# Mutating a minibinder against a DUF3861 family protein

The target was a DUF3861 family protein from Alphaproteobacteria.

Target sequence: MPYRYRIAVEEIGAEAVAKEPLVFEVTNHDDLLHILKLVQEKRVVPAEEAVELTVGLKLFAEVLLRHRAKPPFADFFPHVKEFMQQLKRYQP

Starting binder sequence: GLSKEKRDEFYEEAEKIAEESGDGGLQYLLDLLKDEDDPSEALEYIKVFYFDPNDPEFQKYYKKMEKVYESLQ

Structure prediction before any mutation:
């Protein structure tokens, strides 16, 4: 069974009280918590930013995988592959 | 590439290998990639997008998929 996550985006601050959070569910082929640990161990960015990088990258990449054959995704897909390879190979 | 019949055979065998692994993430990733006309592209994408490729269990089953592809060429 693939990994399923519920993601909530909630604005913080005085005006946020009046706003509904954006809540959605996603499916991913990777265990995001495990990937976060691997990205943090690389020290490619500070640990807090690794959360942003990991969640953003894995959500973005999964959508790109699904639509990789069609514009505008097709032209960008090779760059995502290269970035993924560089990130995975990264060593301080 | 492979003929359509050999491509279909590759994906049928690759699905069996992914199920044997017990790795639901690998099964899902293969599902996203089965529409590739060239299975060698699908194999490359599995290697790139499976984030922890040095996992010995992943390597074991990935190599089985590569051998199936090689046998069908």
């Amino acid at each position: 069974m693939p990994y399923r996550y519920r993601i909530a985006v909630e604005e913080i601050g005085a005006e946020a009280v009046a706003k509904e959070p954006l809540v959605f569910e996603v499916t991913n082929h990777d265990d995001l918590l495990h990937i976060l640990k691997l990205v943090q161990e690389k020290r490619v960015v500070p640990a807090e930013e690794a959360v942003e990088l990991t969640v953003g990258l894995k959500l973005f990449a999964e959508v790109l995988l699904r639509h990789r054959a069609k514009p505008p995704f097709a032209d960008f897909f090779p760059h995502v592959k290269e970035f993924m390879q560089q990130l995975k190979r990264y060593q301080p | 590439g492979l003929s359509k019949e050999k491509r279909d055979e590759f994906y049928e065998e690759a699905e069996k290998i992914a199920e044997e692994s017990g790795d639901g993430g690998l099964q899902y990733l293969l599902d996203l990639l089965k529409d590739e006309d060239d299975p060698s592209e699908a194999l490359e994408y599995i290697k790139v997008f499976y984030f922890d490729p040095n996992d010995p269990e992943f390597q074991k089953y990935y190599k089985k998929m590569e051998k199936v592809y090689e046998s069908l060429q």

Every structure and every effect on binding described here was computed, so each is a plausible guess rather than a measurement.

## Helix 2 and the loop after helix 3

For the first mutant, G24I, the predicted strength of binding shrank relative to the starting design. G24, in the binder's helix 2, had only grazed target M1 and P2, and with isoleucine there the binder could not be placed reliably on the target. A bulky, branched side chain may not have fitted where glycine did.

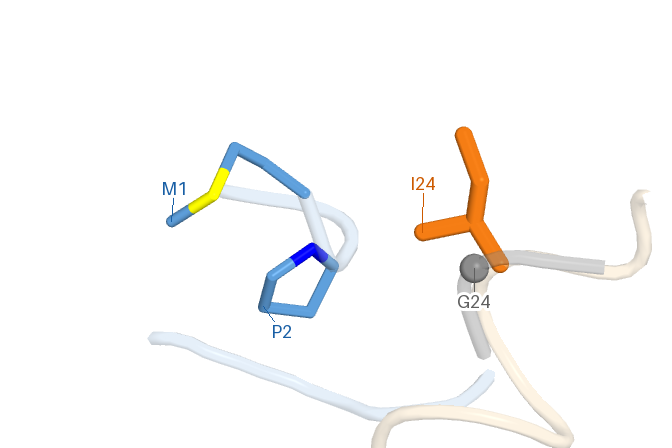
G24I beside target M1 and P2, with the old side chain in gray, the new one in orange and target residues in blue. Here and below, any dashes link polar atoms that lie close in one sampled model; a bond that most other predictions lack is treated as absent in the text.

Modelled engagement of the target by the Y28H/L29Q/Y45M mutant waned. In helix 2, Y28 had rested against target P2, T27 and H29, and L29 against that same histidine, while Y45 in helix 3 had met target R68, F77 and K81. No dependable complex emerged. Loss of aromatic and nonpolar surface was a possible cause, but no single mutation could be blamed.

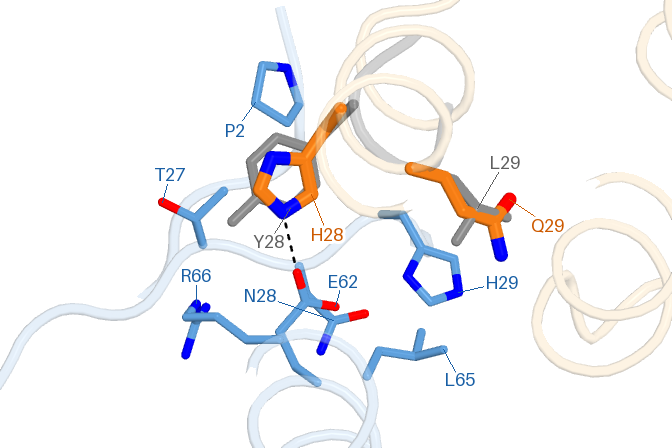
Y28H and L29Q, with target residues including P2, T27 and H29.

Carrying F51N, the binder was predicted to bind less well than the current lead. From the loop after helix 3, F51 had reached into a largely hydrophobic patch formed by target I35, L38, V39, M84, L87 and K88. The mutant's position was uncertain, but a small, polar asparagine would be expected to cover such a patch poorly.

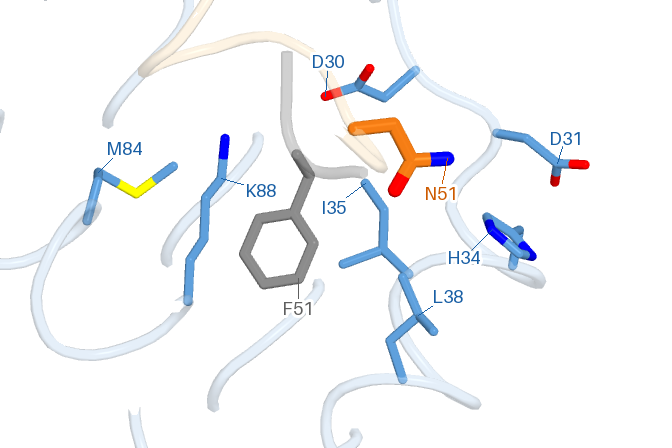
F51N among target residues including I35, L38, M84 and K88.

For L29Y, computed binding weakened. The binder's leucine had leaned on target H29, and the tyrosine mutant gave no trustworthy arrangement to compare with it. Aromatic rings can stack with histidine, but this site may have lacked room for a longer, more rigid side chain.

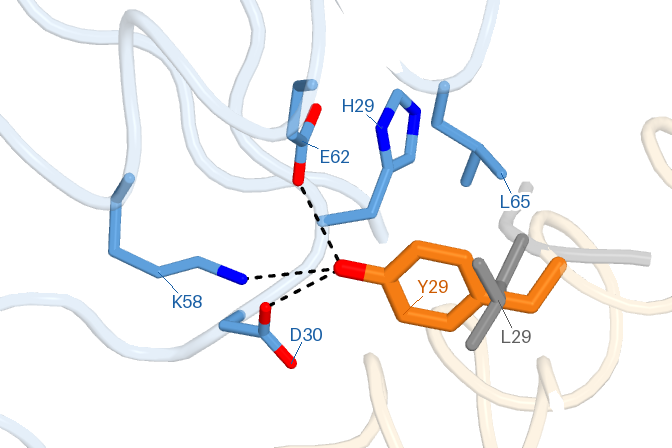
L29Y near target H29, D30, K58, E62 and L65.

Predicted engagement by the L32N/V48H mutant fell sharply. L32 in helix 2 had lain against target L65, with a backbone hydrogen bond to target R68. V48 in helix 3 had touched target K81 and Q85, with a backbone hydrogen bond to target K88. The new contacts could not be established, though more polar side chains of different shape plausibly disturbed the close fit at one site or both.

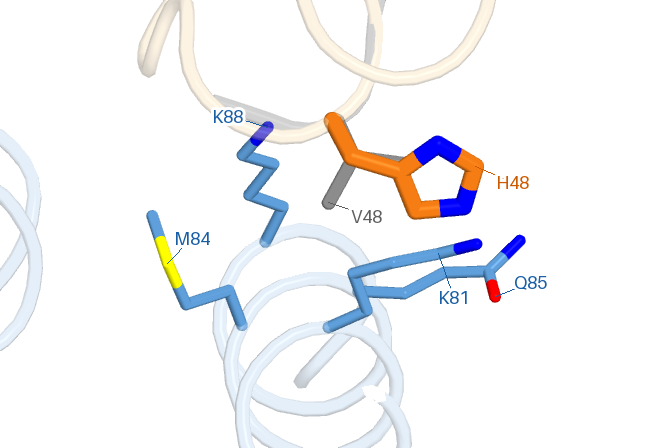
V48H beside target K81, M84, Q85 and K88.

With D52L, the binder was impaired in modelled binding. D52, next to F51 in the binder's loop, had hydrogen-bonded to target H34 while touching target L38. No clear binding mode was found for the mutant. A leucine side chain cannot form that hydrogen bond, which suggested that nonpolar contact alone was not enough here.

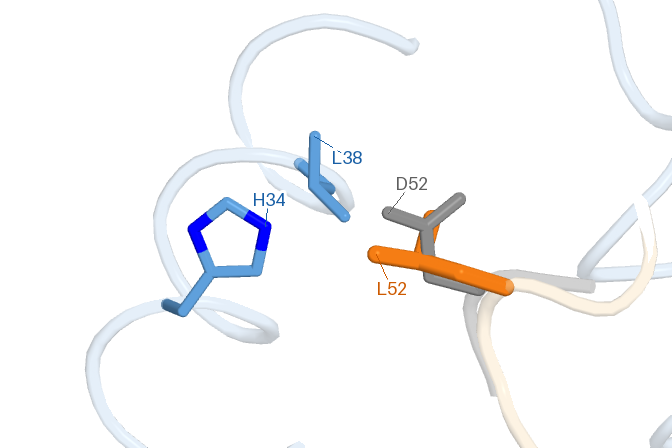
D52L next to target H34 and L38.

For the L29Y/D35Q/Y45F mutant, the expected strength of binding dropped. D35Q removed the charge behind a salt bridge from the loop after helix 2 to target R68, Y45F took the hydroxyl off a ring lying against target R68, F77 and K81, and L29Y had already fared poorly alone. With no reliable structure, the effects of D35Q and Y45F remained unclear.

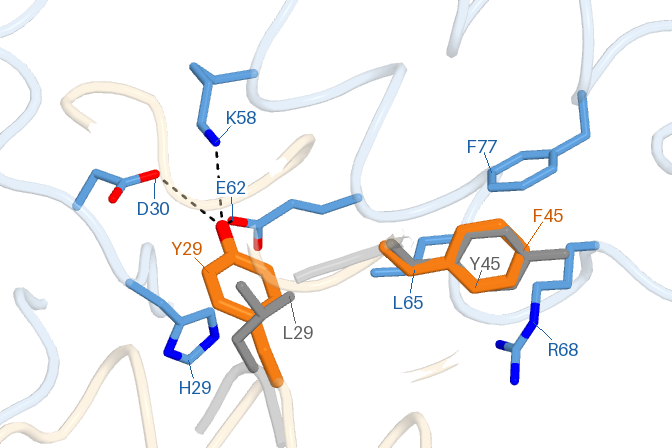
L29Y and Y45F, with target residues including H29, R68 and F77.

Engagement of the target by the Y28E mutant was predicted to persist almost unchanged. Glutamate kept tyrosine's contact with target H29, gave up target P2 and T27, and formed a salt bridge with target K58, although it also sat near the like charges of target D30 and E62.

Elsewhere, binder G25 gained a backbone hydrogen bond with target H29 and binder L32 reached target R66. Against that, binder L29 lost its packing with target H29 and binder F49 its hydrogen bond to it. Gains and losses seemed to cancel, and the starting design remained the current lead.

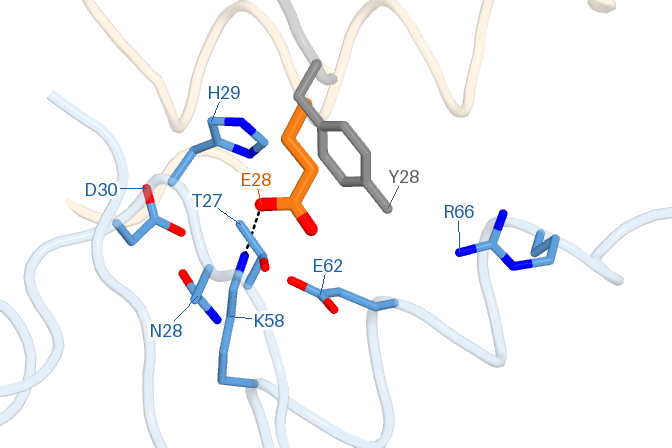
Y28E among target residues including H29, D30, K58 and E62.

## Helix 4 and the target-facing side of the binder

Carrying E57N, the binder was improved in predicted binding. Position 57 lay in helix 4, where neither glutamate nor asparagine made lasting contact with the target. Binder L32 picked up packing against target R66, but the contacts did not explain how removing a charge away from the interface helped. This mutant became the current lead, so E57N was carried forward.

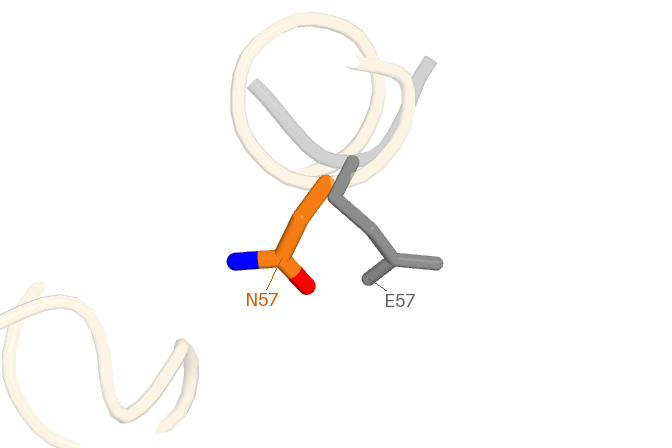
E57N, with no target residue close enough to be drawn.

For L29M/L32V/L33A, the modelled strength of binding shrank greatly. Among these helix 2 leucines, L29 had met target H29, L32 had covered target L65 and R66, and L33 had just brushed target L65 and R68. The mutant had no convincing placement. Shortening two side chains and making another more flexible probably spoiled the shape of this nonpolar face.

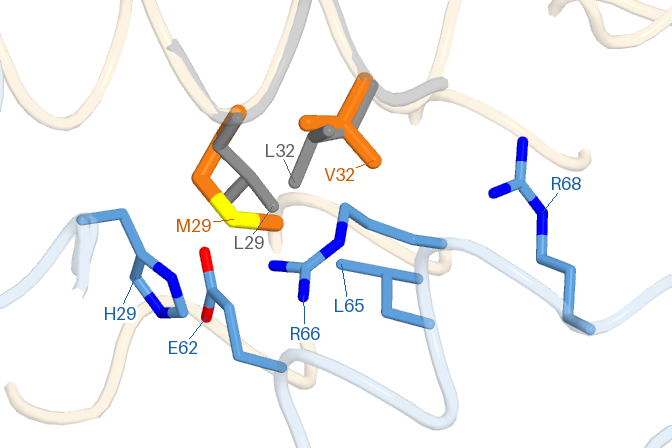
L32V and L29M near target H29, E62, L65, R66 and R68.

Computed engagement by the D52Q mutant waned steeply. Like aspartate, glutamine hydrogen-bonded to target H34 and touched target L38. However, binder F51 lost a backbone hydrogen bond to target D30, and binder V48 and E36 lost packing against target M84 and R68, respectively, while binder L33 gained some with target R68. The longer, neutral side chain may have kept its own contacts at the cost of shifting its neighbors.

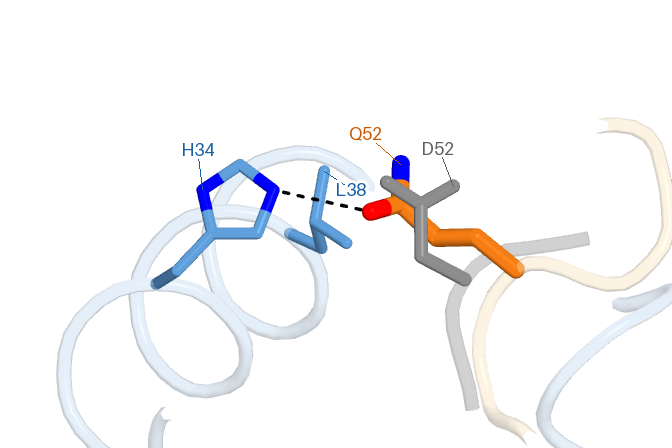
D52Q beside target H34 and L38.

With K47R/Y61H, the binder was about level with the current lead in predicted binding. Position 47 in helix 3 bonded to target K88 through the backbone, which arginine did just as lysine had. Position 61 in helix 4 had no consistent partner on the target before or after. Neither mutation was kept.

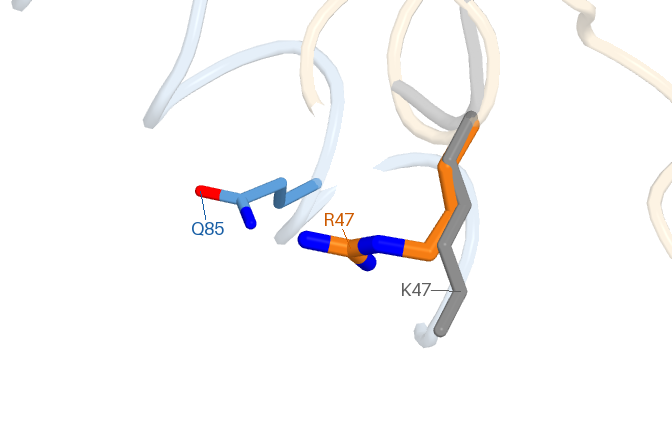
K47R near target Q85.

For the Y28N/L29Y/V48Q mutant, predicted binding was much weaker. It gave up the binder's ring against target P2, T27 and H29, repeated the unfavorable L29Y, and put a longer, polar side chain where valine had nestled among target K81, M84 and Q85. The complex was too uncertain to interpret, and the loss could not be divided among the mutations.

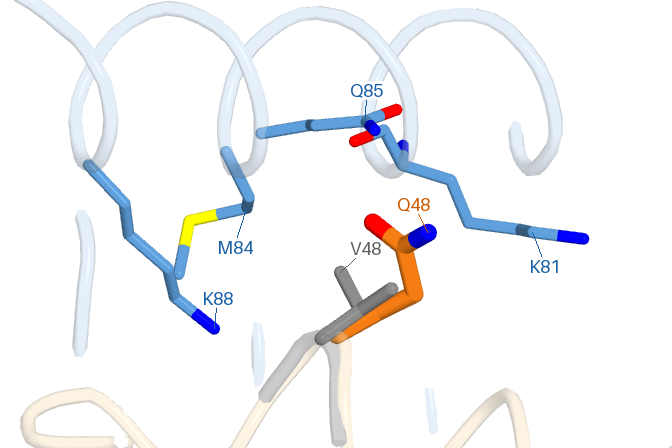
V48Q with target K81, M84, Q85 and K88.

Modelled engagement by the D52N mutant declined. Asparagine, similar to aspartate in size but uncharged, still touched target L38 but lost the hydrogen bond to target H34. Binder L32, E36 and V48 also lost packing against target R66, R68 and M84, respectively. Leucine, glutamine and asparagine had all fallen short, suggesting that the negative charge of D52 mattered, perhaps together with its short reach.

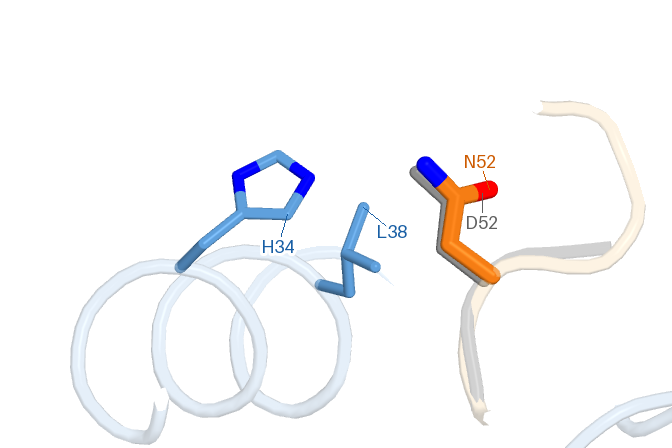
D52N next to target H34 and L38.

## Helix 3 and its neighbors at the interface

Carrying E44D/Y45D/M65I, the binder was essentially unchanged in computed binding. In helix 3, D44 preserved glutamate's salt bridge with target K81. D45 also paired with that lysine and still touched target F77, but lacked tyrosine's packing against target R68 and K81. Position 65 in the binder's helix 4 stayed out of regular contact. Charge pairing may have offset the lost packing, and the current lead was retained.

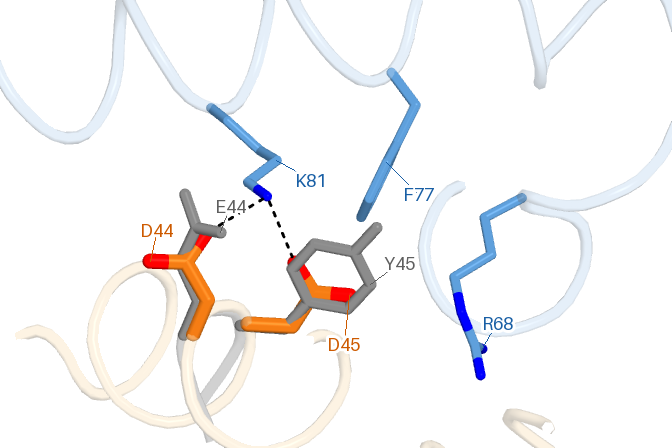
Y45D and E44D facing target R68, F77 and K81.

For E44D alone, the predicted strength of binding held about steady. The salt bridge with target K81 survived the shortening of the binder's side chain, probably because a long, flexible lysine can reach either acid. The current lead again stayed as it was.

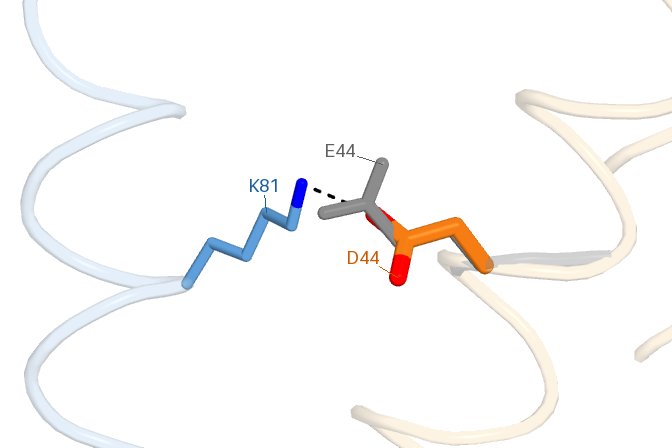
E44D beside target K81.

Engagement of the target by the E44D/P53D mutant was predicted to intensify. D44 again paired with target K81. In the loop after helix 3, proline had simply rested against target K88, whereas aspartate formed a salt bridge with it, and binder F51 gained contact with target K42. Since E44D alone had been neutral, the comparison pointed to P53D, plausibly through the new charge pair. Both mutations joined E57N in the current lead.

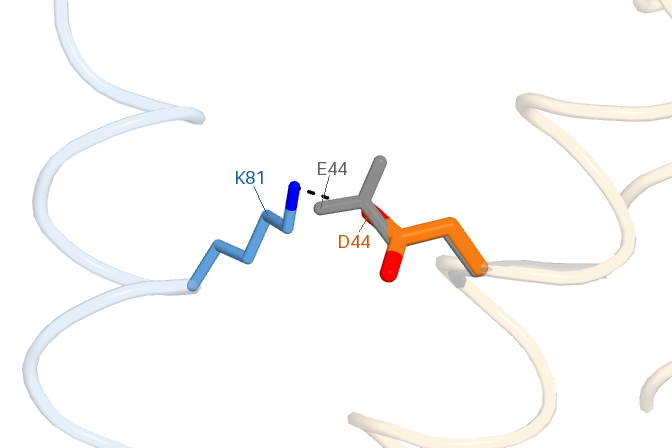
E44D in the E44D/P53D mutant, with target K81.

With Y28G/L32H, the binder was severely impaired in modelled binding. Glycine retained none of tyrosine's contacts with target P2, T27 and H29. Histidine kept the contact with target R66 and the backbone bond to target R68, but exchanged leucine's packing against target L65 for a hydrogen bond to target E62. Binder F51 also lost its backbone bond to target D30. The new polar contact apparently could not repay these losses, and neither mutation was kept.

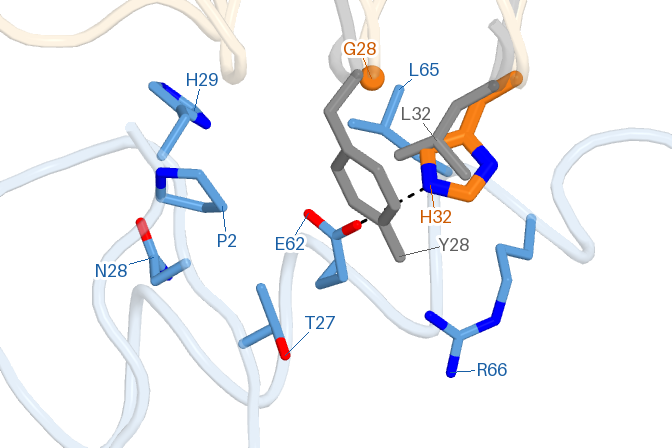
L32H and Y28G, with target residues including P2, H29, E62, L65 and R66.

For the Y45D/I46M/K47Y mutant, the predicted strength of binding grew. Where tyrosine had lain against target R68 and K81, D45 formed salt bridges with them and still touched target F77. Binder Y47 kept the backbone bond to target K88, and position 46 had no persistent contact before or after. Binder D53 added packing against target K88, while binder E36 let go of target R68.

Charge pairing was an attractive explanation, but Y45D had earlier been part of a neutral mutant, in which it bridged only to target K81. The gain therefore belonged to the three helix 3 mutations together, and all were kept.

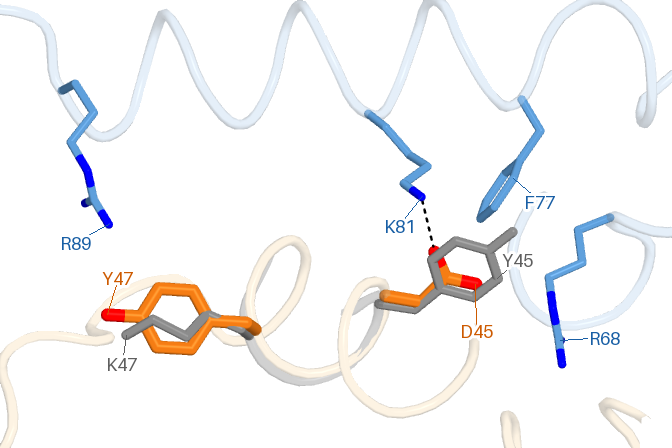
Y45D and K47Y near target R68, F77, K81 and R89.

## The interface as a whole

The best design carried E44D/Y45D/I46M/K47Y/P53D/E57N and was predicted to bind far better than the starting one.

Final binder sequence: GLSKEKRDEFYEEAEKIAEESGDGGLQYLLDLLKDEDDPSEALDDMYVFYFDDNDPNFQKYYKKMEKVYESLQ

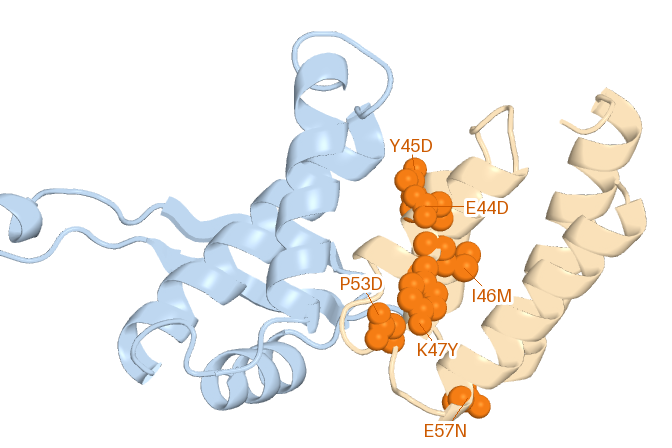
The whole final complex, with the target in pale blue, the binder in pale orange and the side chains that differ from the start as orange spheres.

The predictions favored keeping the binder's nonpolar anchors. F51 filled the patch around target I35, L38, V39, M84 and L87, and F49, which was never mutated, lay against target A61, L65, F77 and V80. A compact V48 and the leucines at 29 and 32 also appeared to suit their sites, although positions 32 and 48 were changed only in combinations. Binder position 28 accepted either tyrosine or a glutamate able to reach target K58.

Around those anchors, the predictions favored acidic side chains facing the target's basic ones: binder D35 with target R68, either acid at 44 with target K81, D45 between those same partners, and D53 with target K88 and R89. Binder position 52, beside target H34, preferred aspartate to every replacement tried. Position 47, which bonded through its backbone, tolerated quite different side chains, and N57 was favored for reasons the contacts did not reveal.

The predictions argued against a bulky residue such as isoleucine at binder position 24, tyrosine at 29, a small polar residue at 51 and a neutral one at 52. They were especially unfavorable to combinations that trimmed the nonpolar face of helix 2 or put polar side chains at 32 or 48.